# Changing a helical minibinder against a SnoaL-like domain

The target is a SnoaL-like domain-containing protein from leotiomyceta: MSVSLSSLTTREAIADALYRCLLGLDTGDFAMFKSAWLAEDPDTSFVIGDTTTVGFDNIAESLYKRIAALDTTHFTTNIRIDLKDGSDEASLTSYSLAQHYRAGEGLKREGQQLLTGGIYYVDLKEDKGDGLWKVKKWTLKFLWSEGDMSIVGR

The binder is a 93-residue minibinder, and the first working design is: MDRPLTPEKARRVAALLEEAERLAPRAERAARAGASRNDPDIRRFYQVHFEAYLLPIFGAGPDVTDPEVDRFYDRLAELYERYQRVLAAARRQ

This is the structural model for those sequences.
């Protein structure tokens, strides 16, 4: 799927940053994943609980490398976008639902799984260089989980 | 990123392991008594495992190895597996 899509409204383009990240993870498409982040901003960050991963290279070496190796689907819904007219910055909240299996086990009858539910809090900025909206800070707050945490661990 | 844990994260991981060790027998007792996942000891035991497994994921990549981190997660896995065997036995009653 192309990174850049034509004819998106501004709010669709903002939401598309999340979709590029999540689809990049689920399909192992690093270019799609990277396109979702302000990769040249040294303060770009991913937050879970009390852990903040700062800088896109660190995000890629941890989040992408770990999760893209798994058999996953990440869903986000109930998207609410706070955008001032004419601004190149936005904030967003949405629900997270993600299913995980170890690599190669997603279609197996006996695969161990991890299902997680939570809330995304996302700060975004338009990158004037390529016209894409991109994540400055992505916070995931887990609300619940079911299954084997070791699938995403270690 | 040659080390997955800074000294501060290492102390936090150790504290989580200490808490997991303390909680495991309490969670097991609650499970034998038929308590649900809403039991405070069972809930905290799961939360501690959740927090512990998340720390290294988002601070280091999967190719970075550290024998102390490996020992830590081996022990957490042992505690979790023991609890699950107790729970399964209790549910068969």
């Amino acid at each position: 799927m192309s990174v850049s899509l034509s004819s998106l409204t501004t709010r669709e383009a903002i939401a598309d940053a999340l979709y590029r990240c999540l689809l990049g993870l689920d399909t192992g498409d690093f270019a799609m994943f990277k396109s979702a982040w302000l990769a040249e901003d040294p303060d770009t960050s991913f937050v879970i609980g009390d852990t903040t991963t700062v800088g896109f290279d660190n995000i890629a070496e941890s989040l992408y490398k770990r999760i893209a190796a798994l058999d996953t689907t990440h869903f986000t819904t109930n998207i609410r976008i706070d955008l001032k007219d004419g601004s190149d910055e936005a904030s967003l909240t949405s629900y997270s639902l993600a299913q995980h299996y170890r690599a190669g086990e997603g279609l197996k009858r006996e695969g161990q799984q991890l299902l997680t539910g939570g809330i995304y809090y996302v700060d975004l900025k338009e990158d004037k260089g390529d016209g894409l909206w991109k994540v400055k800070k992505w916070t995931l707050k887990f609300l619940w989980s079911e299954g084997d945490m070791s699938i995403v661990g270690r | 990123m040659d080390r997955p844990l800074t000294p501060e994260k290492a102390r936090r991981v150790a504290a989580l392991l200490e808490e997991a060790e303390r909680l495991a027998p309490r969670a097991e007792r609650a499970a034998r008594a038929g308590a649900s996942r809403n039991d405070p000891d069972i809930r905290r035991f799961y939360q501690v495992h959740f927090e512990a497994y998340l720390l290294p994921i988002f601070g280091a990549g999967p190719d970075v190895t550290d024998p102390e981190v490996d020992r830590f997660y081996d022990r957490l896995a042992e505690l979790y597996e023991r609890y699950q065997r107790v729970l399964a036995a209790a549910r068969r009653q």

The target site combines several surfaces. Strand residues Phe46, Ile48, Thr51 and Phe142 offer mostly greasy contacts, and the helix from Glu61 to Arg66 carries charges of both signs. Glu146, Gly147 and Asp148 form an acidic stretch, and the chain end from Met149 to Arg154 finishes on a positive charge.

Every structure and verdict here is a model's computed opinion of the interface, not a laboratory measurement. Each mutant is compared with the working design of the moment, which at the outset has no reliably predicted binding pose.

## F58M and D63Y

Q: Phe58 lies near the end of the binder's helix 2, and Asp63 in the loop after it. One mutant makes Phe58 a methionine and Asp63 a tyrosine. How does it compare with the working design?

A: It is expected to be a weaker binder, so Phe58 and Asp63 stay. Methionine is greasy but not aromatic, and tyrosine gives up aspartate's negative charge. With no dependable pose before or after, the contacts cannot say which change matters.

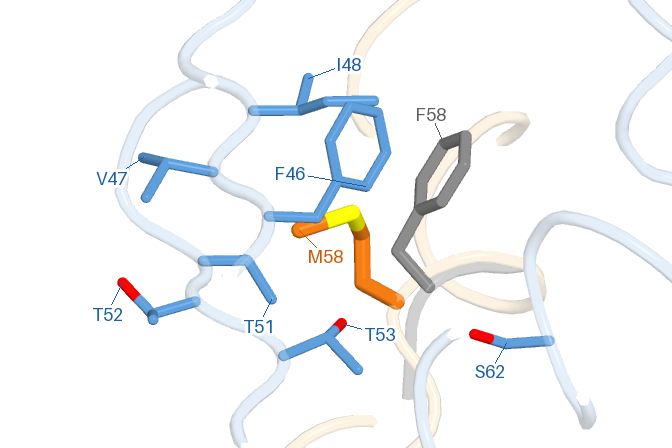
Close-up of F58M, with the old side chain in gray, the new one in orange and target residues including Phe46, Ile48 and Thr51 in blue. Only one of the repeated predictions is pictured each time, with dashes for its possible hydrogen bonds; only those that persist from model to model count as bonds in the text.

## V48A, F50M and I57V

Q: Three helix 2 residues change together: Val48 to alanine, Phe50 to methionine and Ile57 to valine. What becomes of predicted affinity?

A: Predicted affinity falls, and the working design is unchanged. V48A and I57V trim greasy side chains, while F50M removes an aromatic ring. Less greasy surface may be part of the cause, but no trustworthy pose exists to test that, and the three effects cannot be separated.

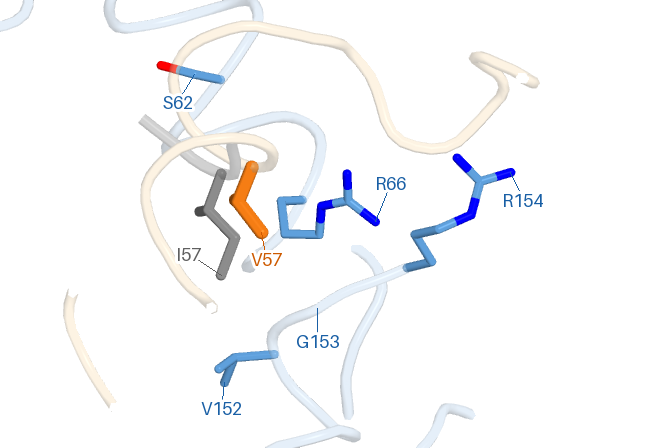
Close-up of I57V, with target residues Ser62, Arg66, Val152, Gly153 and Arg154.

## F50Y

Q: Phe50, in the middle of helix 2, becomes tyrosine, which keeps the ring and adds a hydroxyl. Does this single change help or hurt?

A: It is expected to hurt, and Phe50 is retained. As the only change, it carries the whole result. The added polar group is perhaps unwelcome at this position, although the model places neither version confidently.

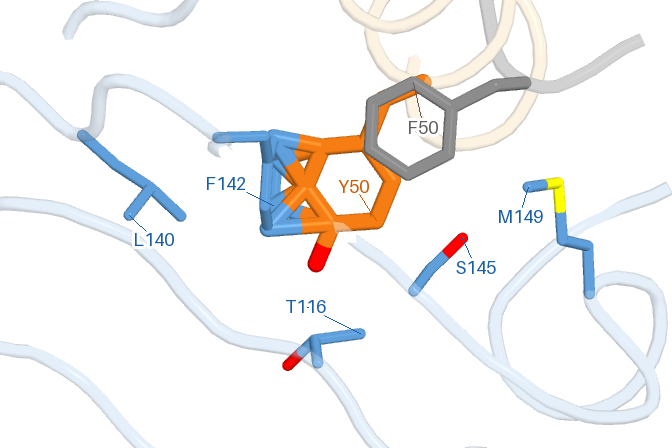
Close-up of F50Y, with target residues Thr116, Leu140, Phe142, Ser145 and Met149.

## G61L and D70Y

Q: Gly61 in the loop becomes leucine, and Asp70, at the start of helix 3, becomes tyrosine. Is this mutant a better binder?

A: No, it is expected to be a weaker one, and both changes are dropped. Leucine adds bulk where glycine had no side chain, and D70Y deletes a negative charge. Either could be to blame; the uncertain poses do not tell.

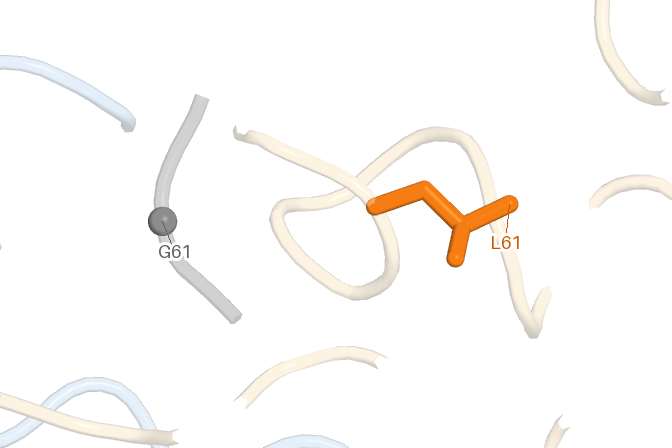
Close-up of G61L, with the old binder laid onto the new pose and no target residue close enough to be drawn.

## F58W, Y80F and R85G

Q: Phe58 now becomes tryptophan, while in helix 3 Tyr80 becomes phenylalanine and Arg85 becomes glycine. Where does predicted affinity go?

A: It rises sharply, and all three changes enter the working design. The model now settles on a pose in which Trp58 packs against the target's Ile48, Thr51, Leu63, Arg66 and Ile67. Its broad aromatic surface plausibly suits this greasy patch. Phe80 and Gly85 have no lasting target contact, but the trio was tested together, so Trp58 cannot claim the whole gain.

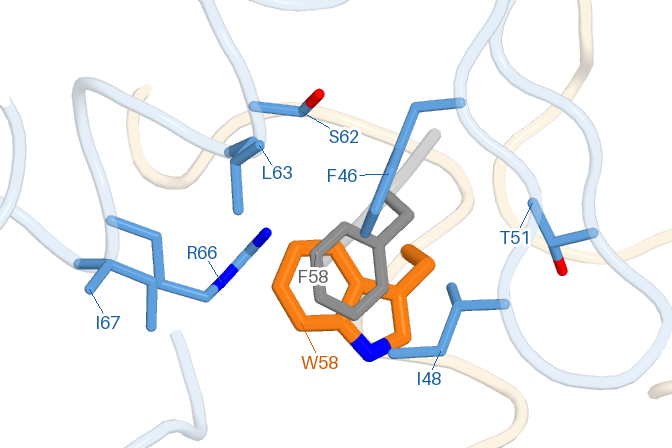
Close-up of F58W, with target residues including Ile48, Thr51, Leu63, Arg66 and Ile67.

## H49Y, I57L and Q93V

Q: His49 and Ile57 in helix 2 become tyrosine and leucine, and Gln93 at the chain's end becomes valine. How does this mutant rank?

A: It is expected to be a stronger binder, and it becomes the working design. Tyr49 keeps the side-chain hydrogen bond to the backbone of Met149 and the packing there, but leaves Asp148. Leu57 repeats isoleucine's contacts: a backbone hydrogen bond to Arg66 and packing on Arg66, Val152 and Gly153. Residue 93 touches nothing in either version. Elsewhere, Phe80 gains packing on Gly147 and Asp148, and Leu55 on Asp50, while Arg37 loses a salt bridge with Glu146 and Tyr73 its packing on Gly153. The contacts therefore shift in both directions and don't isolate a cause.

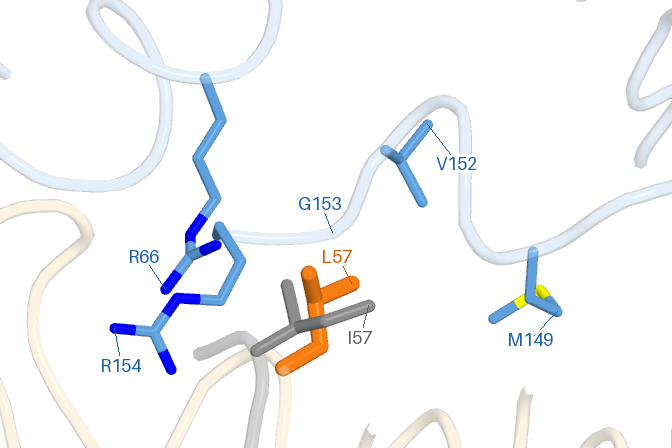
Close-up of I57L, with target residues Arg66, Met149, Val152, Gly153 and Arg154.

## A60S, Y73L and F80L

Q: Ala60 in the loop becomes serine, and helix 3 residues Tyr73 and Phe80 both become leucine. Does the mutant hold up?

A: Predicted affinity falls steeply, and the working design stays as it was. Residue 60 keeps its backbone hydrogen bond to Arg66, and residue 73 still packs on Arg154. Leu80 retains Asp148 but loses Gly147. The loss of two aromatic rings may contribute, though the small contact change hardly accounts for so large a drop.

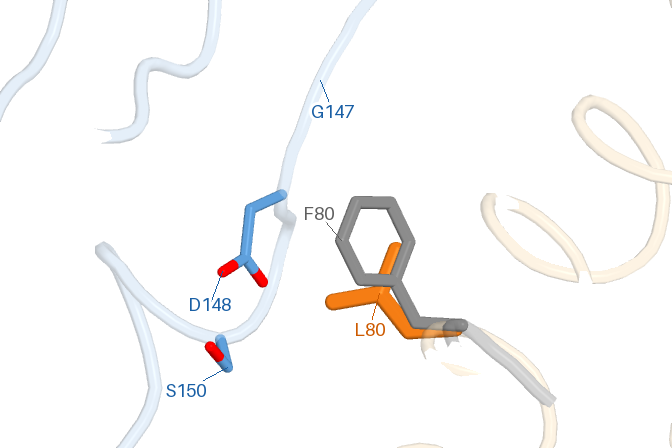
Close-up of F80L, with target residues Gly147, Asp148 and Ser150.

## R3M, F50Y and D70R

Q: Arg3 near the binder's start becomes methionine, Phe50 becomes tyrosine again, and Asp70 becomes arginine. What is the verdict?

A: This is expected to be a much weaker binder, and none of the changes is kept. In the working design Phe50 packs on Phe142, Ser145 and Met149, and Asp70 forms a salt bridge with the target's Arg154; Arg3 makes no lasting contact. D70R would set positive charge near positive charge, a likely penalty. The mutant has no reliable pose, and the shares of blame remain unknown.

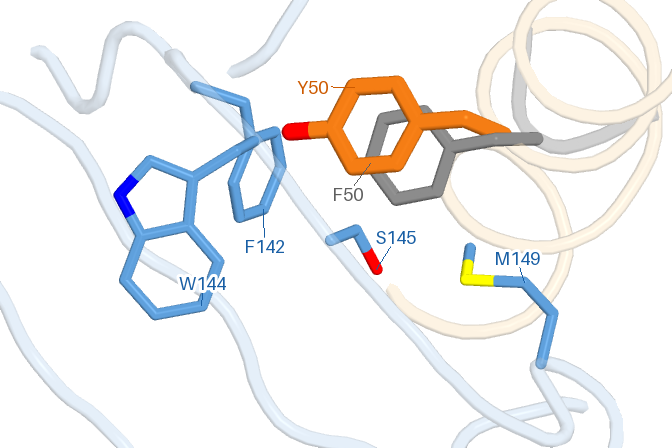
Close-up of F50Y, with the variant laid onto the earlier design's pose and target residues Phe142, Trp144, Ser145 and Met149.

## F50L and F80Y

Q: Phe50 becomes leucine, and Phe80 returns to the tyrosine of the first sequence. Is the mutant better or worse?

A: Much worse by prediction, so both phenylalanines remain. Before the change, Phe50 packs on Phe142, Ser145 and Met149, and Phe80 on Gly147 and Asp148. Leucine lacks the ring and tyrosine adds polarity, either of which might hurt. The pose is lost, and the pair cannot be untangled.

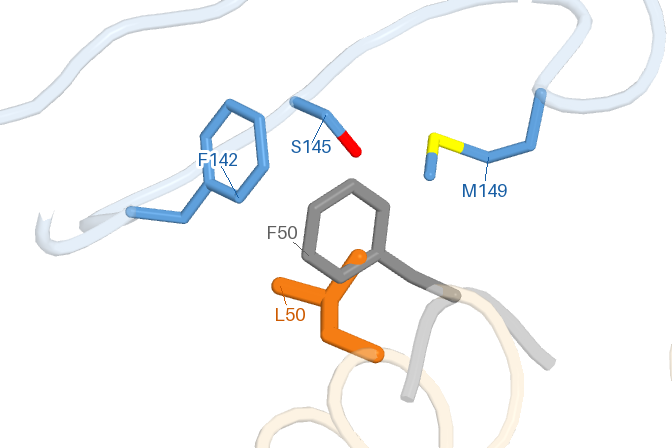
Close-up of F50L, with target residues Phe142, Ser145 and Met149.

## Y53H and W58F

Q: In helix 2, Tyr53 becomes histidine and Trp58 goes back to phenylalanine. What follows?

A: A large predicted loss follows, and the working design keeps Tyr53 and Trp58. Tyr53 had packed on Met149, Ser150 and Gly153, and Trp58 on Ile48, Thr51, Leu63 and Arg66. Both replacements are smaller aromatics, so reduced packing surface is a reasonable suspicion, but no firm pose survives to confirm it.

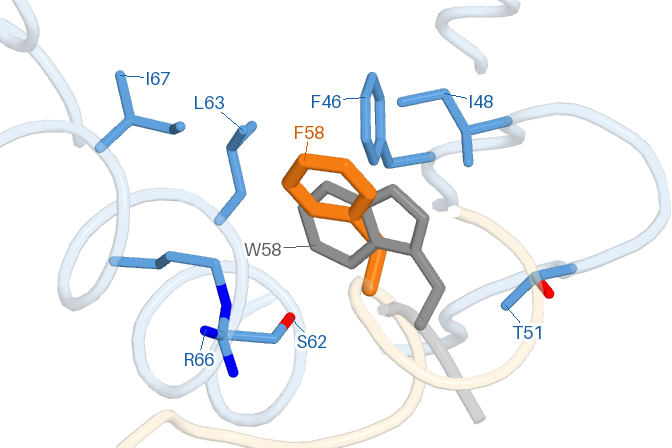
Close-up of W58F, with target residues including Ile48, Thr51, Leu63 and Arg66.

## A60G, D63S and F80N

Q: Two loop residues change, Ala60 to glycine and Asp63 to serine, along with Phe80 to asparagine in helix 3. How does the mutant fare?

A: It is expected to hurt badly, and it is set aside. Gly60 keeps the backbone hydrogen bond to Arg66. Ser63 trades a salt bridge with Lys65 for hydrogen bonds to Glu61 and Lys65, and Asn80 replaces packing on Gly147 and Asp148 with a hydrogen bond to Asp148. Tyr46 also loses contacts with Glu146 and Gly147, and Leu55 with Asp50. Lost charge pairing and greasy packing may both count, in unknown proportion.

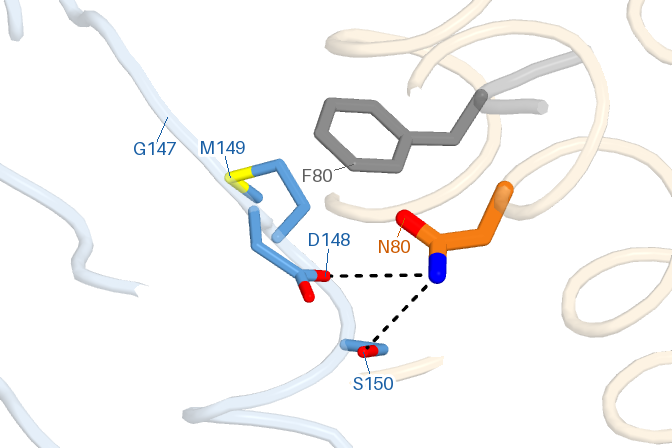
Close-up of F80N, with target residues Gly147, Asp148, Met149 and Ser150.

## T6S and A89R

Q: Thr6, near the start of the binder, becomes serine, and Ala89, late in helix 3, becomes arginine. Does either end matter?

A: Predicted affinity rises, and both changes join the working design. Yet neither residue has a lasting target contact before or after, so the interface offers no explanation.

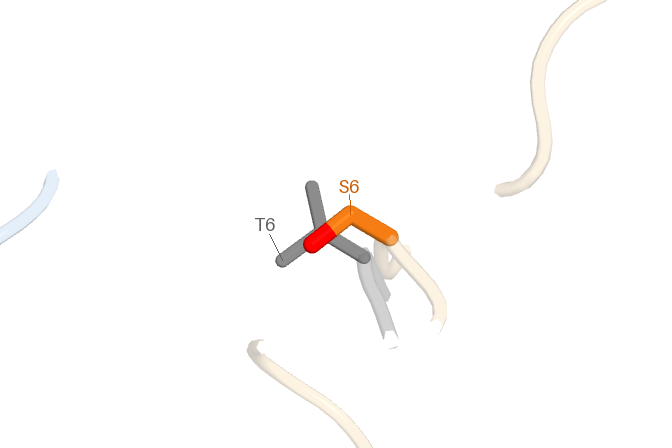
Close-up of T6S, with no target residue close enough to be drawn.

## L57F, D66E and F80D

Q: Leu57 becomes phenylalanine, loop residue Asp66 becomes glutamate, and Phe80 becomes aspartate. What does the model expect?

A: It expects a much weaker binder, and the working design is untouched. The pose shifts: Phe57 gives up the backbone hydrogen bond to Arg66 and packs on Phe46, Ile48, Leu63 and Ile67 instead. Glu66 loses a marginal contact with Arg154. Asp80 sits close to the target's Asp148, and this meeting of negative charges is a probable, though not isolated, problem.

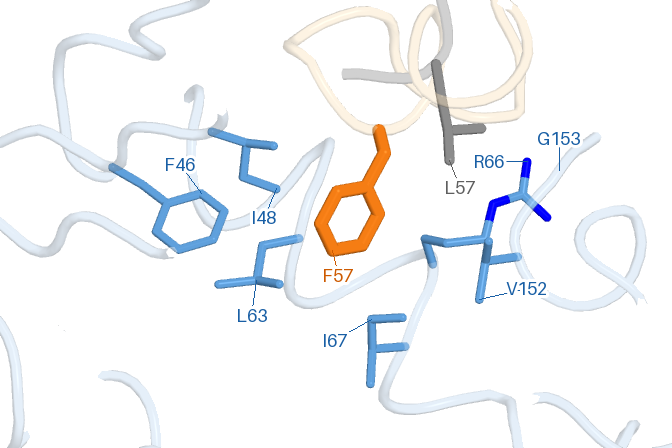
Close-up of L57F, with target residues including Phe46, Ile48, Leu63, Arg66 and Ile67.

## V64R

Q: Val64, in the loop between helices 2 and 3, becomes arginine. What does this lone change do?

A: It is expected to hurt severely, and Val64 stays. Valine only grazes the target's Arg154. Arginine brings a second positive charge to that neighborhood, which likely repels, and the confident pose disappears.

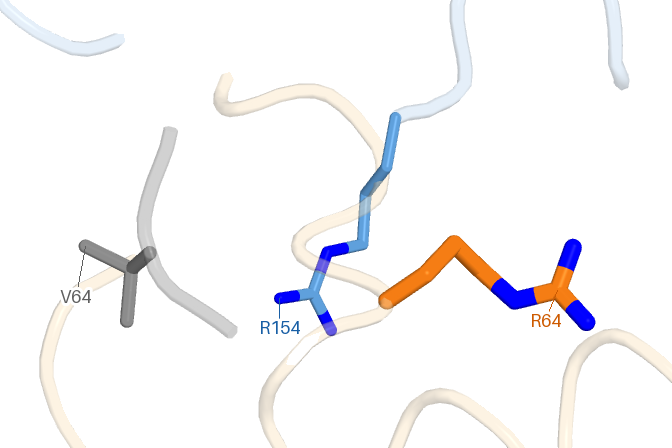
Close-up of V64R, with the variant laid onto the earlier design's pose and target residue Arg154.

## V64T

Q: The same Val64 becomes threonine, similar in size but polar and uncharged. Is that any different?

A: Yes, this mutant is expected to be a stronger binder, and Thr64 is carried forward. Residue 64 still only grazes Arg154, so its own contact explains little. Around it, Arg12 gains packing on Asp50, Tyr53 a hydrogen bond to the backbone of Arg154, and Trp58 packing on Ser62. In exchange, Leu54 loses Met149, Leu57 loses Gly153 and Trp58 loses Ile67.

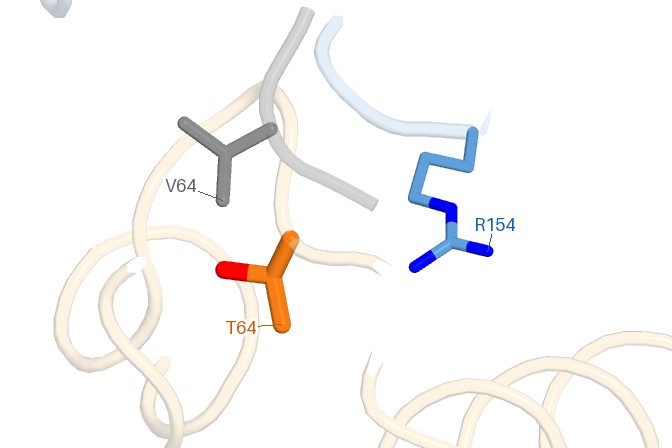
Close-up of V64T, with target residue Arg154.

## The resulting design

The V64T mutant is the overall best, expected to be a far stronger binder than the first sequence: MDRPLSPEKARRVAALLEEAERLAPRAERAARAGASRNDPDIRRFYQVYFEAYLLPLWGAGPDTTDPEVDRFYDRLAELFERYQGVLARARRV

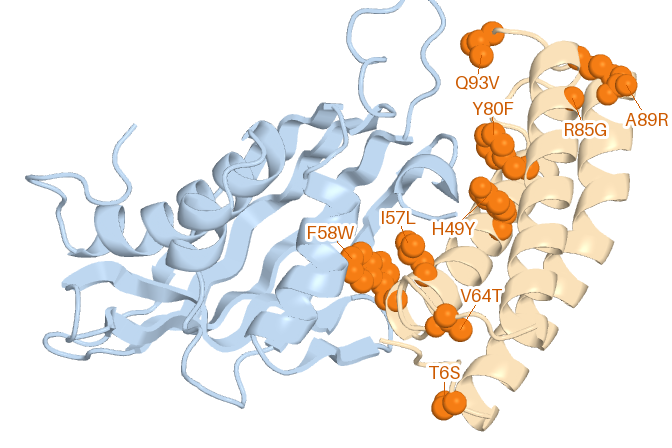
The whole final complex, with the target in pale blue, the binder in pale orange and the side chains that differ from the start as orange spheres.

## What this target wants from a binder

The predictions favor a helix 2 rich in aromatic and greasy side chains. Trp58 covers the patch around Ile48, Thr51 and Leu63, and Phe50 packs on Phe142, Ser145 and Met149. At position 50, tyrosine is disfavored even alone; methionine and leucine also lose, but in company. Leucine suits position 57, where valine and phenylalanine appear only in losing combinations. Tyr46, Tyr49 and Tyr53 add both packing and hydrogen bonds.

Charge should be complementary. Lys9 hydrogen-bonds to Thr51, Arg12 pairs with Asp50, Asp63 with Lys65, and Asp70 with Arg154. Every replacement tried at 63 or 70 loses, though never alone. Position 64, near Arg154, favors small, uncharged threonine over valine and strongly disfavors arginine.

In helix 3, Phe80 rests on Gly147 and Asp148, while Tyr73 and Tyr83 reach Arg154 and Glu146. Leucine, tyrosine, asparagine and aspartate at 80 all sit in losing mutants, so phenylalanine is the safer choice, without proof from a single change. The main things to avoid are like charges facing each other and the loss of aromatic surface at the core of the site.